Scientist: The target is phospholipase A2 (isozymes PA3A/PA3B/PA5) from Heloderma suspectum.

Target sequence: GAFIMPGTLWCGAGNAASDYSQLGTEKDTDMCCRDHDHCENWISALEYKHGMRNYYPSTISHCDCDNQFRSCLMKLKDGTADYVGQTYFNVLKIPCFELEEGEGCVDWNFWLECTESKIMPVAKLVSAAPYQAQAETQSGEGR

Starting minibinder: GYEEKIKELDMLKELVKETEDEEIKLKYVDKMIDIILEIKKDNPGNIELKKFLFERYGDLLAEMLGYTPQEIYDIVVIQ

Predicted structure:
Amino acid sequence: GAFIMPGTLWCGAGNAASDYSQLGTEKDTDMCCRDHDHCENWISALEYKHGMRNYYPSTISHCDCDNQFRSCLMKLKDGTADYVGQTYFNVLKIPCFELEEGEGCVDWNFWLECTESKIMPVAKLVSAAPYQAQAETQSGEGR
Amino acid sequence: GYEEKIKELDMLKELVKETEDEEIKLKYVDKMIDIILEIKKDNPGNIELKKFLFERYGDLLAEMLGYTPQEIYDIVVIQ
Repeated sequence: GAFIMPGTLWCGAGNAASDYSQLGTEKDTDMCCRDHDHCENWISALEYKHGMRNYYPSTISHCDCDNQFRSCLMKLKDGTADYVGQTYFNVLKIPCFELEEGEGCVDWNFWLECTESKIMPVAKLVSAAPYQAQAETQSGEGR
Repeated sequence: GYEEKIKELDMLKELVKETEDEEIKLKYVDKMIDIILEIKKDNPGNIELKKFLFERYGDLLAEMLGYTPQEIYDIVVIQ
């Protein structure tokens, strides 16, 4: 179901690859997306994890993953990569999270009222950093 | 089974409609989200159940969360 960027197997919600080694025709962009999809730390849409509910309609990832993703796409200086990066960071403005020691709830009643807390790593949202398309910095002649 | 969880969801849906306090409404919605995700996790591949959950609870969730119906469909049925 969900949208996947044409020419890629890994850029979108979910993936269309049958195994890790498969890439679409947009190989370099797809490798950035593949690496991002294998982020070790994420929170699915509406999931409660790390003391926080993800109220975004999409998965959010640890900021290390999103920062690596943005850098990976920018280094390509490629139109497909720029489209993916602009969509994720500038249009959808998907945030990332860091983990900080803080008071987190570890037990609660049926109504989700906290009954026990402890100091634990708690997710803190970080606003999306803008993606800078290389086409904007590499203007061609005769625009 | 999920029949008991659907009864809980129906109760929570009515509580959201009856409650005027927005913070309390969001607590009920949070619980509804937990129950829906649990039903999905316990019944992977049951697309008809996921569509039932969307048909019955999707409009309320979209309204309370500020989502489009398509965004809720993607989360409840597709994801």

Colleague: All structures and outcomes here are computed predictions, untested by experiment.

Scientist: The first variant changes binder isoleucine 33 to methionine and glutamine 79 to leucine. Ile33, on helix 2, rests against target Leu46 and Arg53, while Gln79 grazes target Ser44 and Ala45. What happens?

Colleague: The modelled interface deteriorates sharply, and the binder cannot be placed reliably. Position 33 may need isoleucine's branched shape, although either substitution could be responsible.

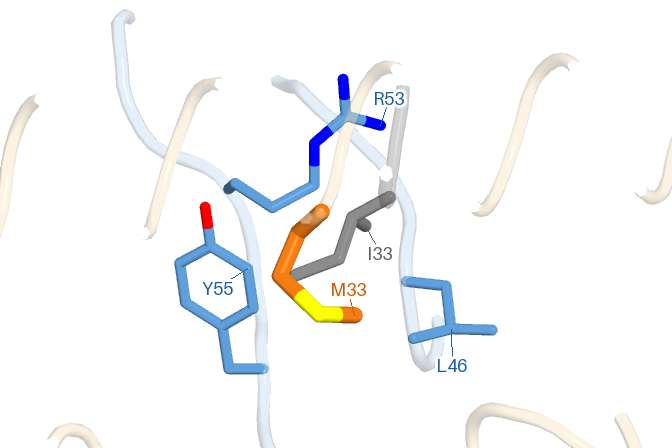
Binder isoleucine 33 to methionine, old side chain gray and new orange, with target Leu46, Arg53 and Tyr55 in blue. Each close-up shows one of several predicted models, with close polar atoms joined by dashes; only those that persist from model to model count as bonds in the text.

Scientist: From the start again, what about tyrosine 28 to arginine on helix 2 and glutamate 71 to glutamine on helix 4? The originals touch target Trp111 and Pro57, respectively.

Colleague: Predicted binding is improved, making this the running best. Both positions keep their partners, so contacts alone don't explain it. Arginine's positive charge may suit the tryptophan ring.

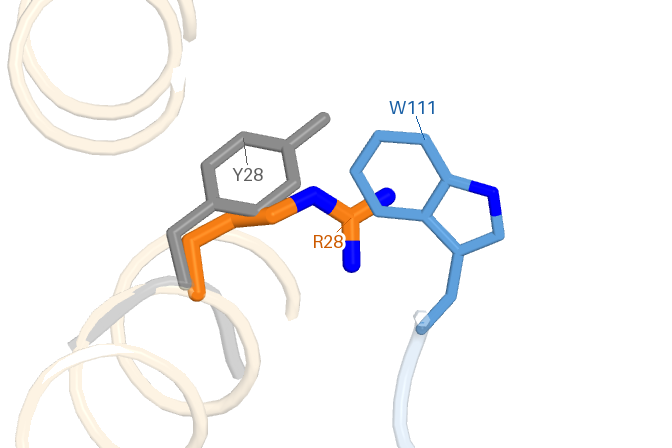
Binder tyrosine 28 to arginine, beside target Trp111.

Scientist: Next come glutamate 8 to methionine and aspartate 34 to tyrosine. Glu8, on binder helix 1, touches target Phe110, and Asp34 forms a salt bridge with target Arg53.

Colleague: That pair is expected to reduce affinity. Met8 keeps its partner, but Tyr34 only brushes target Arg53 and Trp108. Losing the charge pair is a likely cause, and binder Met11 and Leu15 also lose their aromatic partners.

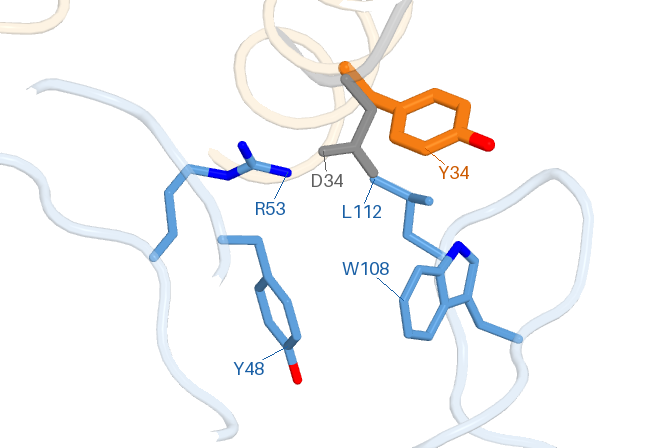
Binder aspartate 34 to tyrosine, near target Arg53 and Trp108.

Scientist: And arginine 28 to tyrosine with lysine 31 to isoleucine? Arg28 lies against target Trp111, and Lys31 against target Phe110 and Leu112.

Colleague: Predicted binding is essentially unchanged, so the running best stands. Tyr28 touches target Trp111, and Ile31 reaches all three loop residues. Added hydrophobic contact might offset losing the arginine.

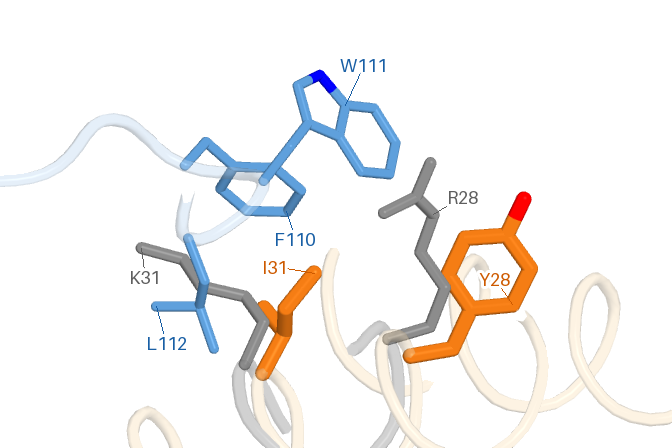
Binder lysine 31 to isoleucine and arginine 28 to tyrosine, with target Phe110, Trp111 and Leu112.

Scientist: Now arginine 28 to tyrosine comes with lysine 13 to glutamate and aspartate 30 to glutamate. Arg28 meets target Trp111, and Lys13 has no stable partner. Asp30 makes a salt bridge and a backbone hydrogen bond with target Arg53, and hydrogen-bonds to target Tyr55.

Colleague: The modelled interface deteriorates. Glu30 keeps the bond to Tyr55 but loses both bonds to Arg53, perhaps because the longer side chain misplaces its charge. Tyr28 barely reaches the target, and Glu13 stays free.

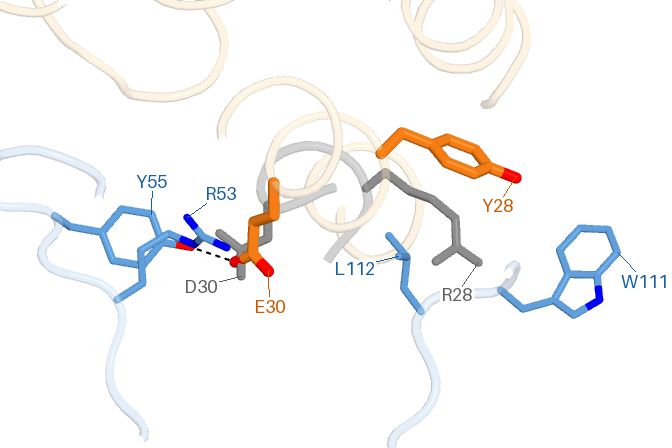
Binder aspartate 30 to glutamate and arginine 28 to tyrosine, with target Arg53, Tyr55 and Trp111.

Scientist: What of leucine 26 to glutamine, arginine 28 to tyrosine and tyrosine 67 to leucine? Leu26 touches target Tyr55, and Arg28 target Trp111. Tyr67, in a binder loop, contacts target Leu46 and Pro57 and hydrogen-bonds to Tyr55's backbone.

Colleague: Expected affinity stays about level, and nothing is carried forward. Gln26 skims target Tyr55, Tyr28 moves to target Leu112, and Leu67 retains only Pro57. New contacts from binder Ile24 and Lys27 to Leu112 may compensate for the losses.

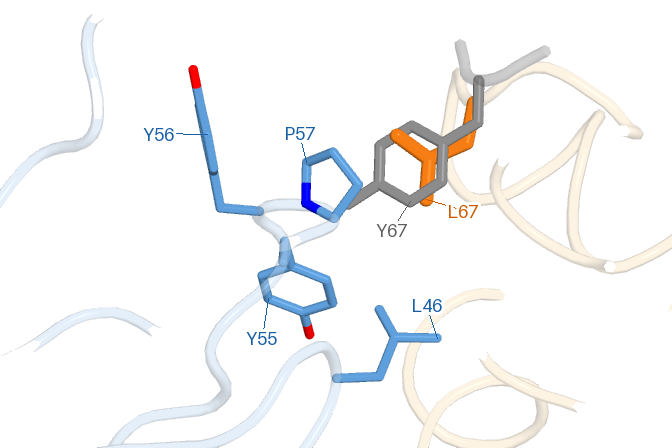
Binder tyrosine 67 to leucine, near target Leu46, Tyr55 and Pro57.

Scientist: How about glutamate 8 to leucine and isoleucine 75 to phenylalanine? Glu8 meets target Phe110, while Ile75, on helix 4, sits against target Ala45, Leu46 and Pro57.

Colleague: Predicted binding is reduced. Leu8 still meets Phe110, but Phe75 keeps only Ala45 and Leu46. The ring may fit this patch less well, though its effect isn't isolated.

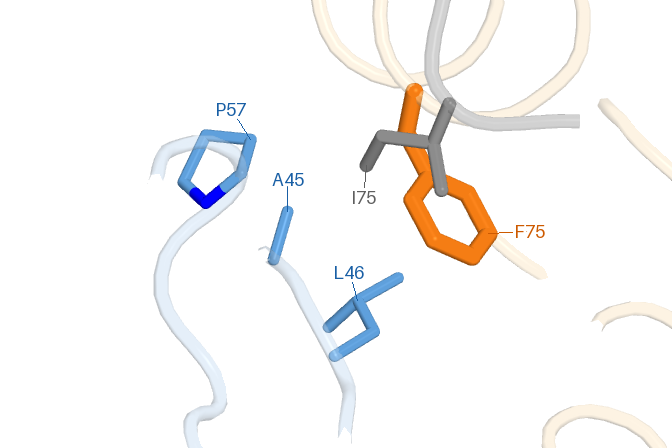
Binder isoleucine 75 to phenylalanine, with target Ala45, Leu46 and Pro57.

Scientist: Then there are aspartate 30 to phenylalanine and glutamine 79 to phenylalanine. Asp30 bonds with target Arg53 and Tyr55, and Gln79 with the backbone of target Ala45.

Colleague: Together they are expected to enhance affinity, and both join the running best. Phe30 lies against Arg53 and Tyr55 without the polar bonds, and Phe79 reaches target Ala13. Nonpolar packing plausibly makes up for those bonds.

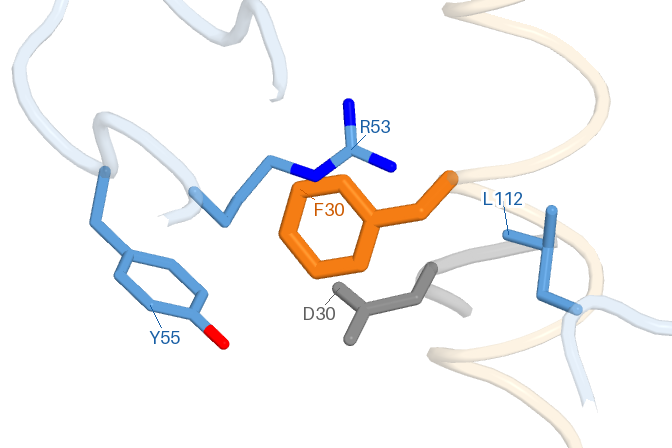
Binder aspartate 30 to phenylalanine, beside target Arg53 and Tyr55.

Scientist: What follows from tyrosine 67 to methionine and isoleucine 78 to valine? Tyr67 touches target Pro57 and bonds to target Tyr55's backbone, while Ile78 grazes target Ala2.

Colleague: The modelled interface is about as good as before, so neither is kept. Met67 contacts target Leu46 and Pro57, and Val78 settles against Ala2. The tyrosine's hydrogen bond appears replaceable.

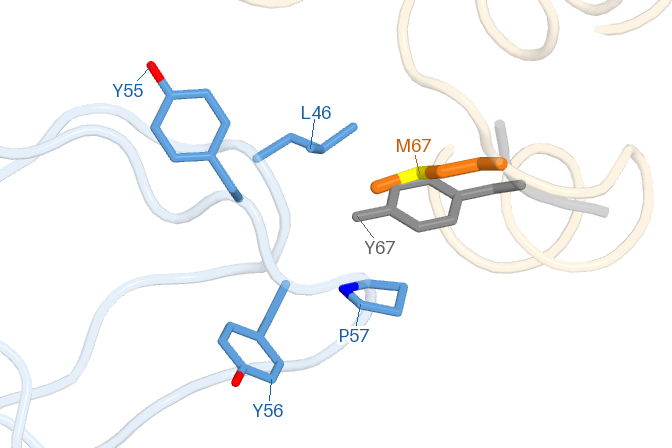
Binder tyrosine 67 to methionine, near target Leu46, Tyr55 and Pro57.

Scientist: Suppose we revert phenylalanine 30 to aspartate and glutamine 71 to glutamate. Phe30 rests on target Arg53 and Tyr55, and Gln71 on target Pro57.

Colleague: Predicted binding hardly moves, and the running best stays. Asp30 regains its salt bridge and its hydrogen bond to Tyr55, while Glu71 still touches Pro57. Polar bonding and aromatic packing may be comparable options at position 30.

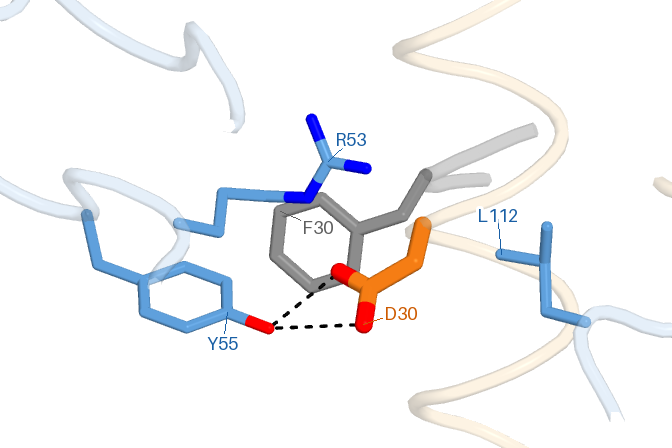
Binder phenylalanine 30 to aspartate, with target Arg53 and Tyr55.

Scientist: And tyrosine 67 to methionine with phenylalanine 79 to glutamine? Tyr67 engages target Tyr55 and Pro57, and Phe79 touches target Ala13.

Colleague: The modelled interface improves slightly, giving a new running best. Met67 contacts target Leu46 and Pro57, and Gln79 hydrogen-bonds to Pro57's backbone. Since methionine made little difference alongside Val78, that new bond may supply the edge.

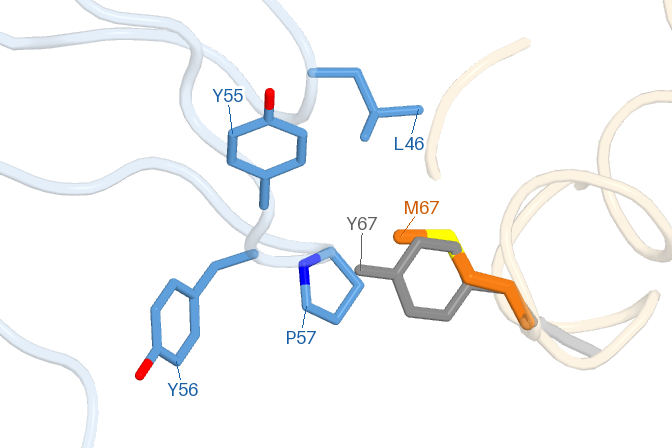
Binder tyrosine 67 to methionine, beside target Leu46 and Pro57.

Scientist: Next are phenylalanine 30 to aspartate and glutamate 63 to lysine. Phe30 covers target Arg53 and Tyr55, while Glu63, on helix 3, has no lasting target contact.

Colleague: Little change in affinity is expected, so both are set aside. Asp30 again bonds with both partners, and Lys63 stays unengaged. Contacts gained and lost elsewhere may cancel.

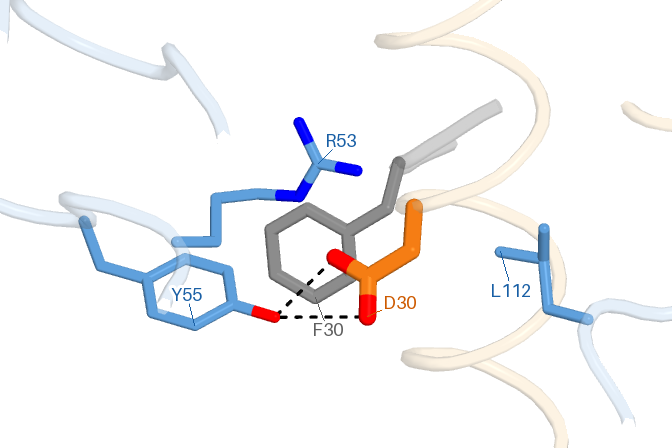
Binder phenylalanine 30 to aspartate, near target Arg53, Tyr55 and Leu112.

Scientist: What about arginine 28 to methionine, isoleucine 33 to leucine and glutamine 79 to histidine? Their current target partners are Trp111, Leu46 and the Pro57 backbone, respectively.

Colleague: Predicted binding is greatly reduced, with no dependable bound arrangement. Both variants replacing Ile33 end this way, suggesting its shape matters. Both also alter position 79, though that site accepts residues as different as glutamine and phenylalanine.

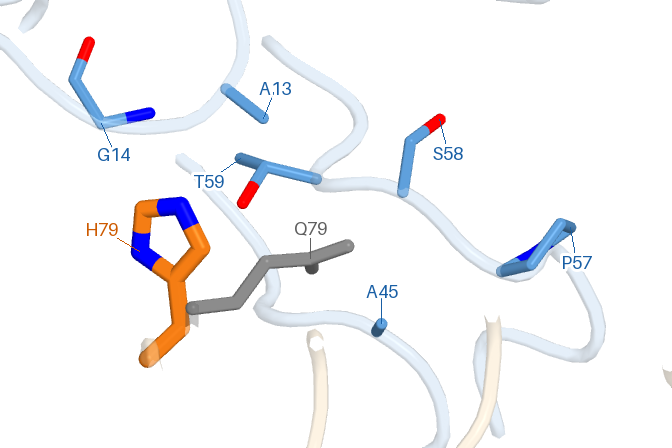
Binder glutamine 79 to histidine, with target Ala13, Ala45 and Pro57.

Scientist: Consider lysine 27 to glutamate, aspartate 34 to glutamine and methionine 67 to tryptophan. Lys27 brushes target Trp111 and Leu112, Asp34 pairs with target Arg53, and Met67 touches target Leu46 and Pro57.

Colleague: The modelled interface deteriorates severely. The binder shifts, with Glu27 now bonding to target Arg53 and Tyr55, and Gln34 only skimming Leu112. Trp67 adds contacts with target Tyr55 and Tyr56, but binder Arg28 loses Trp111. Relocating the negative charge may pull helix 2 out of position, and tryptophan's bulk could contribute.

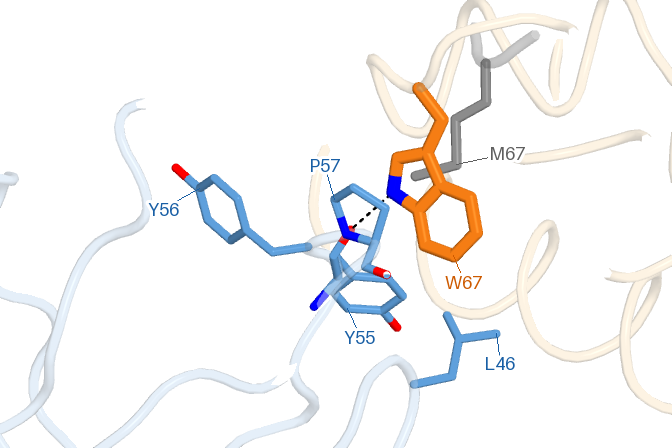
Binder methionine 67 to tryptophan, with target Leu46, Tyr55, Tyr56 and Pro57.

Scientist: What if leucine 26 to glutamine accompanies phenylalanine 30 to aspartate and glutamate 63 to lysine? Of these, only Phe30 has steady target partners, Arg53 and Tyr55.

Colleague: Predicted binding is slightly improved, and this becomes the running best. Asp30 bonds with both partners, Gln26 grazes Tyr55, and Lys63 stays free. Binder Lys27 gains a hydrogen bond to target Leu112's backbone, while Gln79 loses its own to target Pro57. The other two substitutions were neutral together, so Gln26 seems to tip the balance, perhaps indirectly.

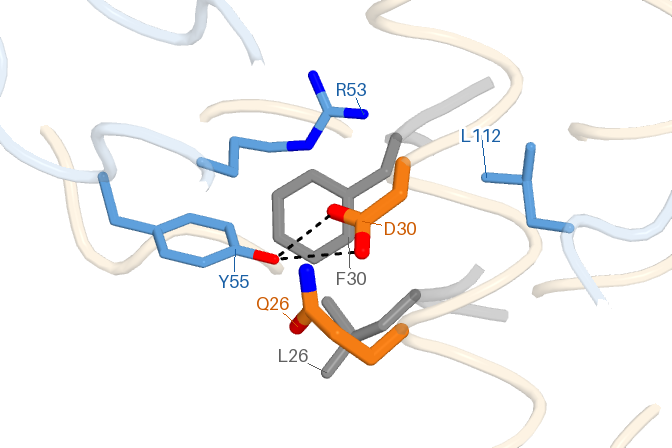
Binder phenylalanine 30 to aspartate and leucine 26 to glutamine, with target Arg53, Tyr55 and Leu112.

Scientist: And glutamine 26 to phenylalanine, arginine 28 to tyrosine and methionine 67 to leucine? Gln26 skims target Tyr55, Arg28 meets target Trp111, and Met67 meets target Pro57.

Colleague: These are expected to reduce affinity. Phe26 finds no stable partner, Leu67 keeps Pro57, and Tyr28 moves to target Leu112. Binder Leu12 and Leu15 lose target Phe110 and Trp111, so a looser hold on that loop may be responsible.

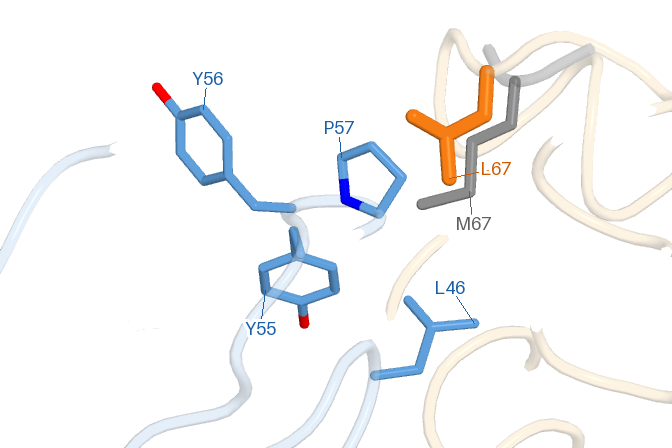
Binder methionine 67 to leucine, near target Leu46 and Pro57.

Scientist: Which design is best overall?

Colleague: The one differing from the start by Gln26, Arg28, Lys63, Met67 and Gln71, with greatly improved predicted binding: GYEEKIKELDMLKELVKETEDEEIKQKRVDKMIDIILEIKKDNPGNIELKKFLFERYGDLLAKMLGMTPQQIYDIVVIQ

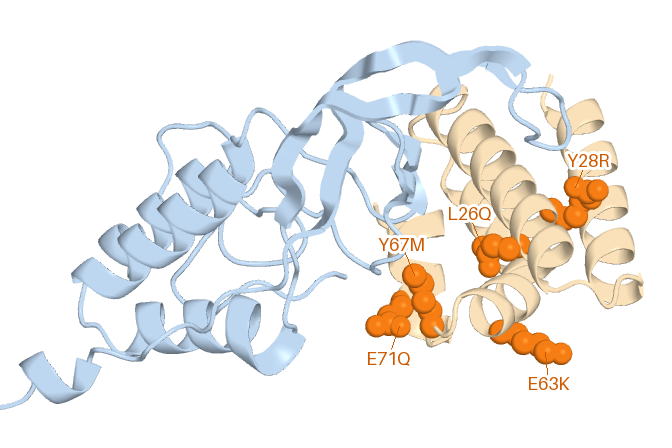
The final complex, target pale blue and binder pale orange, with side chains that differ from the start as orange spheres.

Scientist: So what does this target want from a binder?

Colleague: The predictions favor a charge pair flanked by hydrophobic packing. Target Arg53 pairs with binder Asp34, while position 30 can meet target Arg53 and Tyr55 with either aspartate or phenylalanine.

On one side, target Phe110, Trp111 and Leu112 suit the binder's nonpolar Met11, Leu12 and Leu15 and its long, positive Lys27, Arg28 and Lys31. On the other, the patch around target Leu46 and Pro57 suits binder Ile33, Leu65 and Ile75, with methionine or tyrosine at 67 and glutamine or glutamate at 71.

The predictions argue against replacing Ile33, removing the charge at 34, or placing glutamate at 30 or phenylalanine at 75. Each warning is an inference, because those substitutions always came with others.